The target is a DUF4287 domain-containing protein.

Target sequence: MSQVFSEETHRNLLARIPQCTGREISDWLRAVEDGPALFRFEEKVSWLRHEHNLSYGHAKAIVHEYDLRRAARKLR

Starting minibinder: SEEELREILRLINRIFELLYQIEDTDSTRQKIFYIRQIIRILKYLKRTNPNNEKALAVVKYLEEELRETMRDFGLEFLFREMQ

Every structure and binding effect described here is predicted by computation, and none is measured.

## Mutant 1: Asp72 to Tyr

Replacing Asp72 with Tyr in binder helix 3 raises predicted affinity sharply. The aspartate forms a salt bridge with target Arg40, whereas the tyrosine both hydrogen-bonds to that arginine and lies against it. Binder Glu65 and Glu68 let go of Arg40, binder Glu23 meets it, and binder Tyr20 gains a hydrogen bond to target Asp67. The benefit may come from this wider resettling as well as from the ring itself. This mutant becomes the parent sequence.

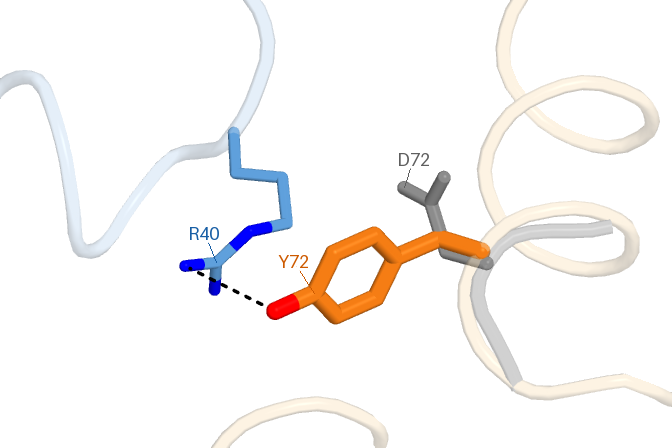
Asp72 to Tyr beside target Arg40, with the old binder laid onto the new pose (old side chain gray, new one orange, target residues blue). These views use one predicted model apiece and draw its polar contacts as dashes; the text counts only contacts that most of the models share.

## Mutant 2: Tyr20 to Phe

Tyr20 to Phe, in helix 1, is computed to be strongly unfavorable. The tyrosine sits against target Phe5, Phe41 and His64 and hydrogen-bonds to Asp67. Phenylalanine lacks only the hydroxyl, which suggests that this bond matters, but the mutant cannot be placed reliably on the target, so its contacts are unknown. Tyr20 stays.

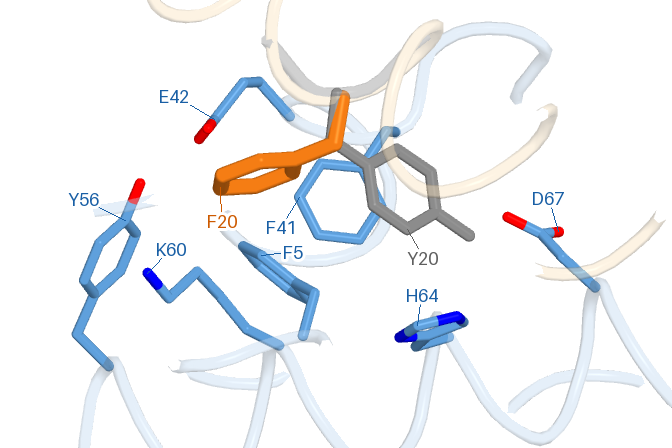
Tyr20 to Phe, laid onto the parent's pose, with target Phe5, Phe41, His64 and Asp67 among the residues drawn.

## Mutant 3: Glu65 to Gln

With Glu65 to Gln in helix 3, the binder is predicted to bind much more weakly. Glutamine rests on target Phe39, which the glutamate only grazes, and binder Asp24 gains bonds to target Tyr56 and Lys60. However, binder Glu23 loses its packing against target Arg40 and its hydrogen bonds to the backbone of Phe41 and Glu42. Those losses probably outweigh the gains, and the replacement is dropped.

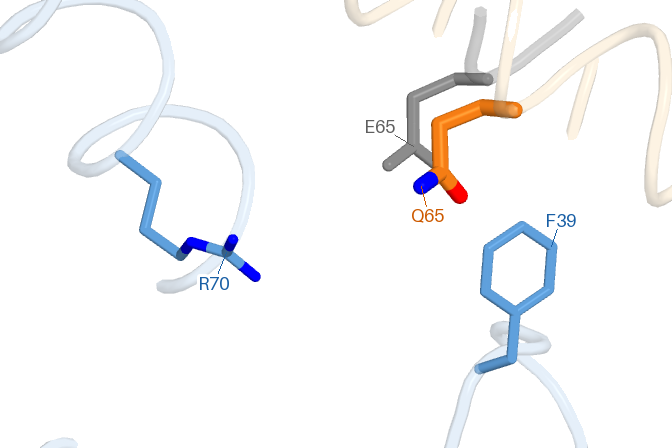
Glu65 to Gln with target Phe39 and Arg70.

## Mutant 4: Glu23 to Asp

Predicted affinity falls steeply for Glu23 to Asp in helix 1. The glutamate forms a salt bridge with target Arg40 and reaches the backbone of Phe41 and Glu42. Aspartate, one methylene shorter, makes none of these bonds and sits near the negative charge of Glu42. Binder Tyr20 also loses its bond to target Asp67. The charge seems to help only with enough reach, so Glu23 is kept.

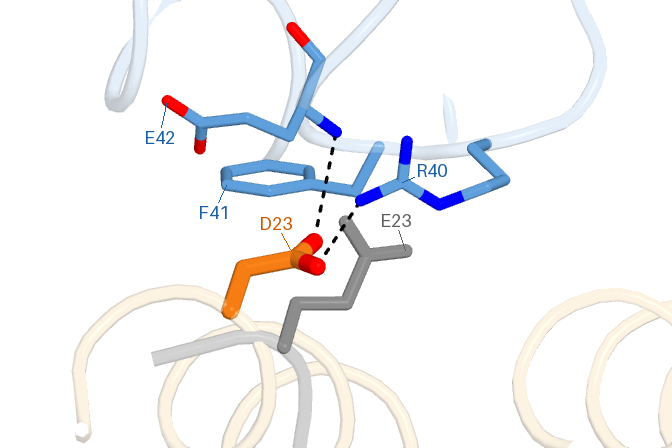
Glu23 to Asp with target Arg40, Phe41 and Glu42.

## Mutant 5: Glu23 to Arg

Glu23 to Arg is computed to be unfavorable. Arginine is long enough to lean on target Phe41, but it reproduces neither the backbone hydrogen bonds nor the salt bridge to Arg40. Binder Asn13 also loses its hydrogen bond to target His64. Length without a carboxylate appears insufficient, and the parent sequence stands.

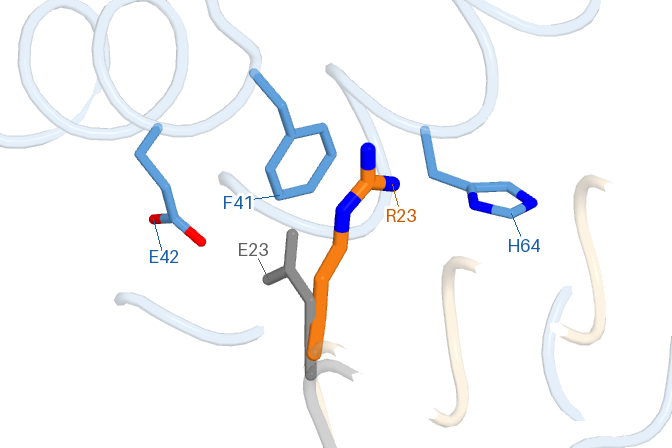
Glu23 to Arg with target Phe41, Glu42 and His64, the old binder laid onto the new pose.

## Mutant 6: Phe16 to His

Changing Phe16 to His in helix 1 brings a large fall in predicted affinity. The phenyl ring spans Asp67, Leu68 and Ala71 on a target helix, while the smaller, more polar histidine touches only Asp67. Hydrogen bonds from binder Tyr20 to target Asp67 and from binder Glu23 to target Phe41 disappear too. Phe16, which is retained, may steady those neighbors by covering this partly nonpolar patch.

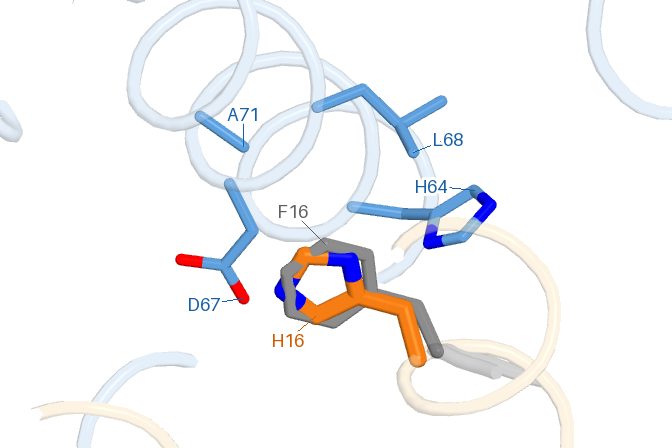
Phe16 to His with target His64, Asp67, Leu68 and Ala71.

## Mutant 7: Ile8 to Val

The Ile8 to Val mutant, also in helix 1, is predicted to bind far more weakly and is discarded. Both side chains contact target Leu75, but binder Phe16 loses target Ala71, and binder Glu23 loses contacts with target Arg40 and Phe41. Removing a single carbon may change how the whole helix sits. New bonds from binder Asp24 to target Tyr56 and Lys60 again fail to compensate.

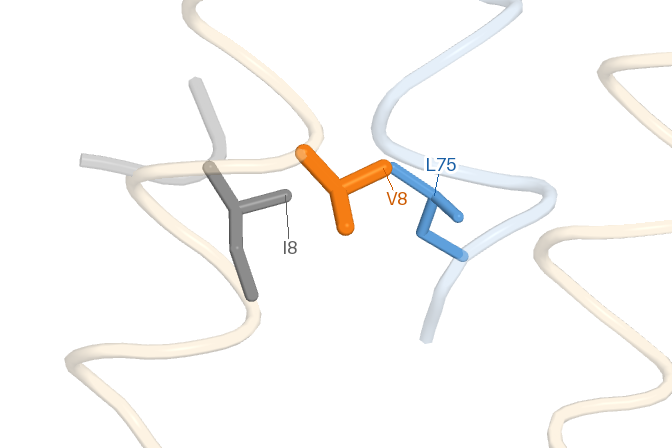
Ile8 to Val beside target Leu75.

## Mutant 8: Arg10 to Glu

Arg10 to Glu in helix 1 lowers predicted affinity. The arginine only brushes target Glu7, but a glutamate there puts two negative charges close together. Repulsion could explain why binder Glu23 loses its bonds to the target backbone and binder Tyr72 its bond to target Arg40. Arg10 remains.

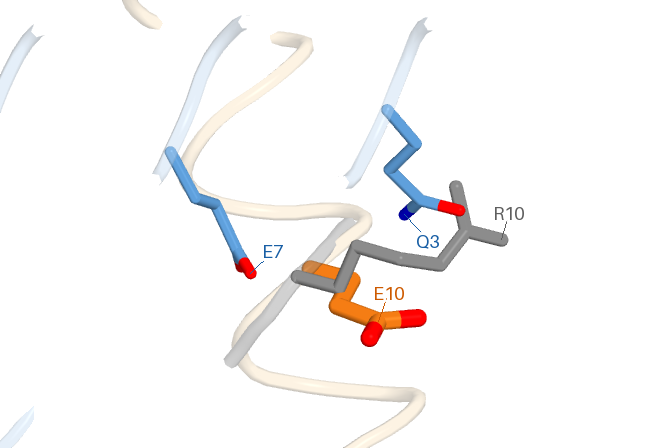
Arg10 to Glu with target Gln3 and Glu7.

## Mutant 9: Glu68 to Arg

Glu68 to Arg in helix 3 is computed to be favorable. Either residue lies against target Phe39 and nothing else changes, so the contacts do not explain the gain. Arg68 joins Tyr72 in the parent sequence.

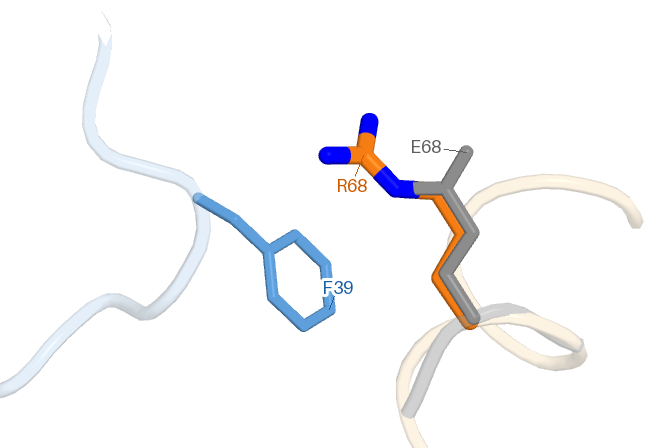
Glu68 to Arg beside target Phe39.

## Mutant 10: Gln83 to Asn

Gln83 to Asn, at the binder's C-terminus, leaves predicted affinity about the same. Neither amide makes a lasting contact with the target, so side-chain length probably matters little here. The parent sequence keeps Gln83.

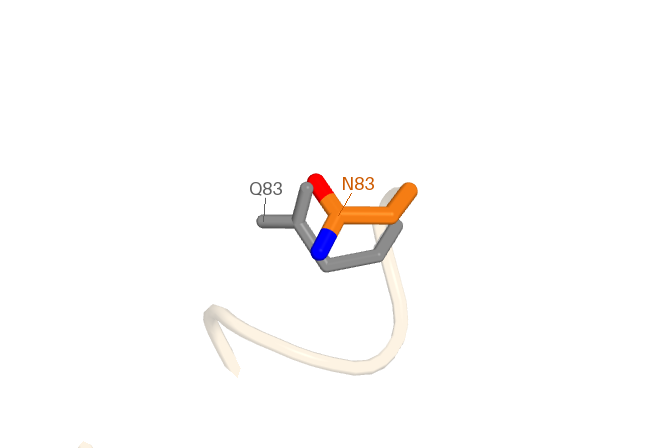
Gln83 to Asn, with no target residue close enough to draw.

## Mutant 11: Lys54 to Gln

Replacing Lys54 with Gln in helix 3 is computed to be roughly neutral. Glutamine no longer lies along target Arg76, but it preserves the hydrogen bond to that residue's backbone and the contact with Leu75. The positive charge therefore looks dispensable, although the replacement is not carried forward.

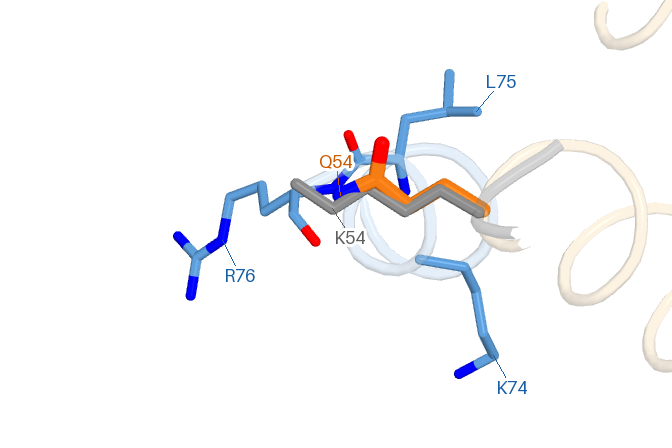
Lys54 to Gln with target Lys74, Leu75 and Arg76.

## Mutant 12: Tyr20 to Ile

With Tyr20 to Ile, predicted affinity falls. Isoleucine still meets target Phe41 and His64 but cannot hydrogen-bond to Asp67, and binder Glu23 loses its bond to the backbone of target Glu42. Both Ile and Phe lack the hydroxyl, which suggests that hydrophobic contact alone is not enough here. Tyr20 is retained.

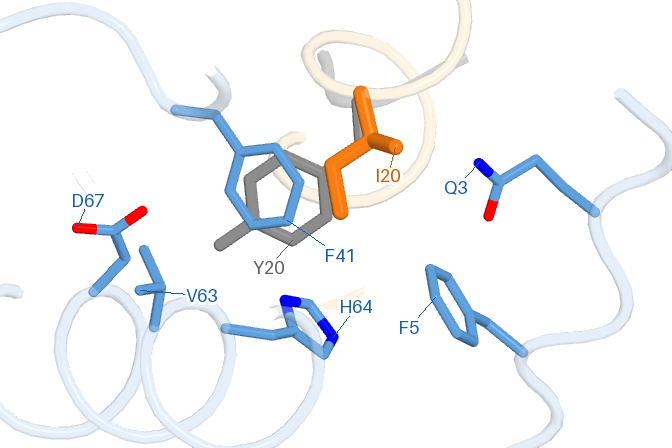
Tyr20 to Ile among target residues including Phe5, Phe41, His64 and Asp67.

## Mutant 13: Arg68 to Lys

Arg68 to Lys makes no appreciable difference to predicted binding. Both long, positive side chains rest against target Phe39, so arginine's guanidinium group does not seem to be required. The parent sequence is unchanged.

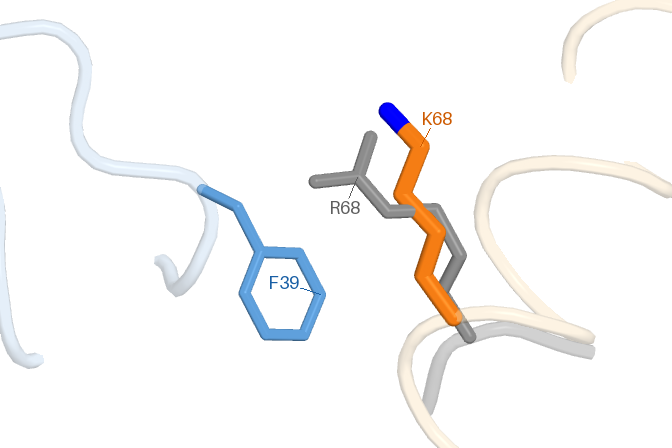
Arg68 to Lys beside target Phe39.

## Mutant 14: Leu19 to Lys

The Leu19 to Lys mutant, in helix 1, is predicted to bind more tightly. Leucine has no consistent target contact, and lysine only skims target Phe39, so the effect is probably indirect. Binder Tyr20 gains a hydrogen bond to target His64, the backbone of binder Glu23 bonds to target Arg40, and binder Ala57 meets target Lys74. In exchange, Glu23 gives up its salt bridge and binder Phe16 leaves target Leu68. Lys19 enters the parent sequence.

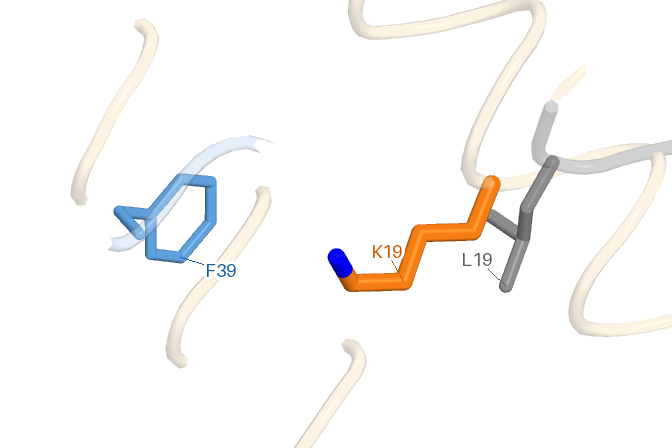
Leu19 to Lys beside target Phe39.

## Mutant 15: Arg68 to Lys alongside Lys19

Repeated on the new parent sequence, Arg68 to Lys is computed to be about neutral. Either side chain now makes only glancing contact with target Phe39, leaving little to distinguish them. Arg68 stays.

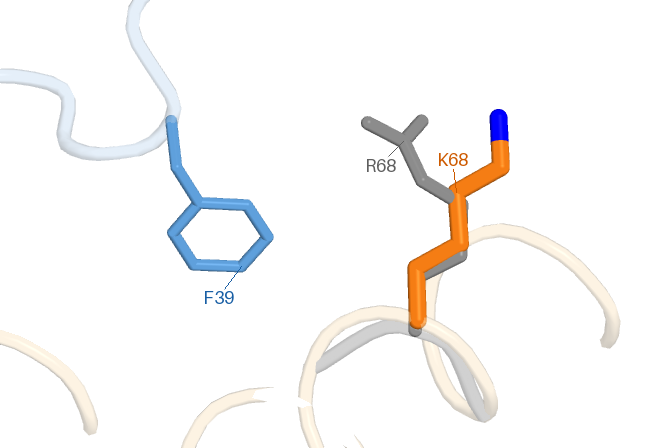
Arg68 to Lys in the Lys19 background, with target Phe39.

## Mutant 16: Glu23 to Val

Glu23 to Val sharply reduces predicted affinity and is not kept. In the parent sequence, the glutamate lies against target Arg40 and hydrogen-bonds to the backbone of Phe41. No dependable binding arrangement emerges for valine. Like Asp and Arg, it presumably fails to put a hydrogen-bond acceptor where this target loop needs one.

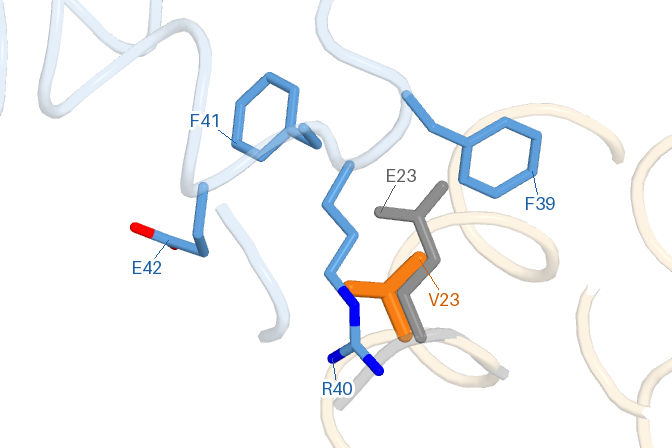
Glu23 to Val, laid onto the parent's pose, with target Phe39, Arg40, Phe41 and Glu42.

## Mutant 17: Glu17 to Asp

Predicted affinity holds about steady for Glu17 to Asp in helix 1. Glutamate lightly touches target Val4 and Phe5, while aspartate settles against Val4. Neither forms a polar bond to the target, which may be why shortening is tolerated. Glu17 is kept.

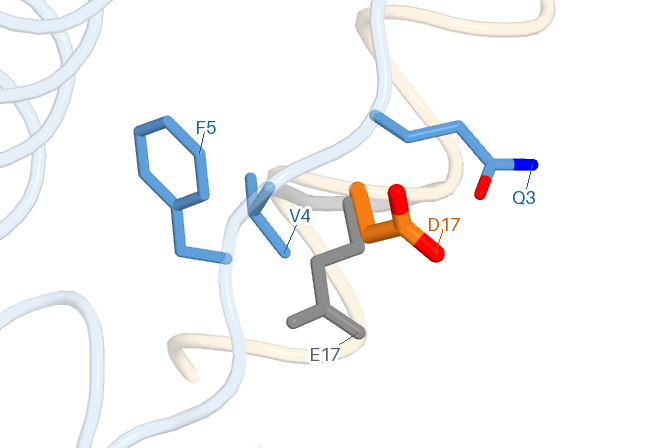
Glu17 to Asp with target Gln3, Val4 and Phe5.

## What the predictions favor

The best design combines Asp72 to Tyr, Glu68 to Arg and Leu19 to Lys. It is predicted to bind much more tightly than the starting binder, with a confidently modelled interface.

Final sequence: SEEELREILRLINRIFELKYQIEDTDSTRQKIFYIRQIIRILKYLKRTNPNNEKALAVVKYLEEELRRTMRYFGLEFLFREMQ

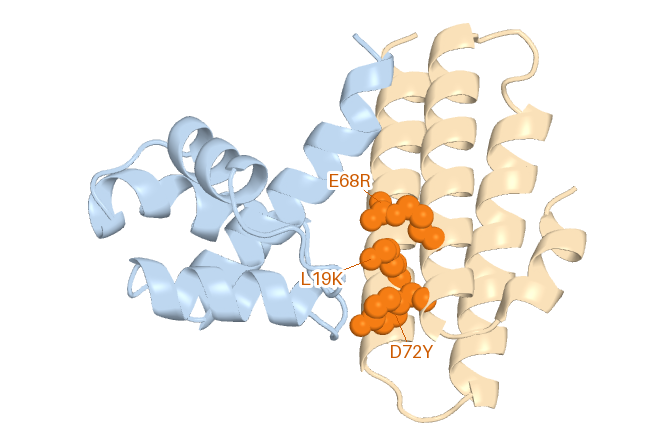
The final complex, with the target pale blue, the binder pale orange and the side chains that differ from the start as orange spheres.

The predictions favor a binder whose helix 1 pairs hydrophobic coverage with well-placed polar groups. Binder Leu5, Ile8 and Leu9 gather around target Leu75, and binder Phe16 covers target Asp67 and Ala71. Binder Asn13 hydrogen-bonds to target His64. Position 20 does best with tyrosine, which contacts target Phe41 and bonds to His64 and Asp67. Position 23 does best with glutamate, long enough to reach the backbone of target Phe41.

Helix 3 completes the interface. Binder Lys54, Ala57 and Val58 hold the target's C-terminal end, and binder Tyr61 bonds to target Arg70. Tyrosine is strongly favored over aspartate at position 72; in the final model it joins binder Thr69 on target Phe39, while binder Phe73 covers target Arg40. Lysine at 19 and either arginine or lysine at 68 are also favored, for less clear reasons, and binder positions 17, 54 and 83 tolerate the polar replacements tried.

The predictions argue against shortening binder Ile8 or Glu23, making Phe16 polar, removing the Tyr20 hydroxyl or the Glu23 carboxylate, turning Glu65 into its amide, or placing an acid beside target Glu7. Even a conservative replacement deserves a check on whether Tyr20 and Glu23 keep their modelled hydrogen bonds.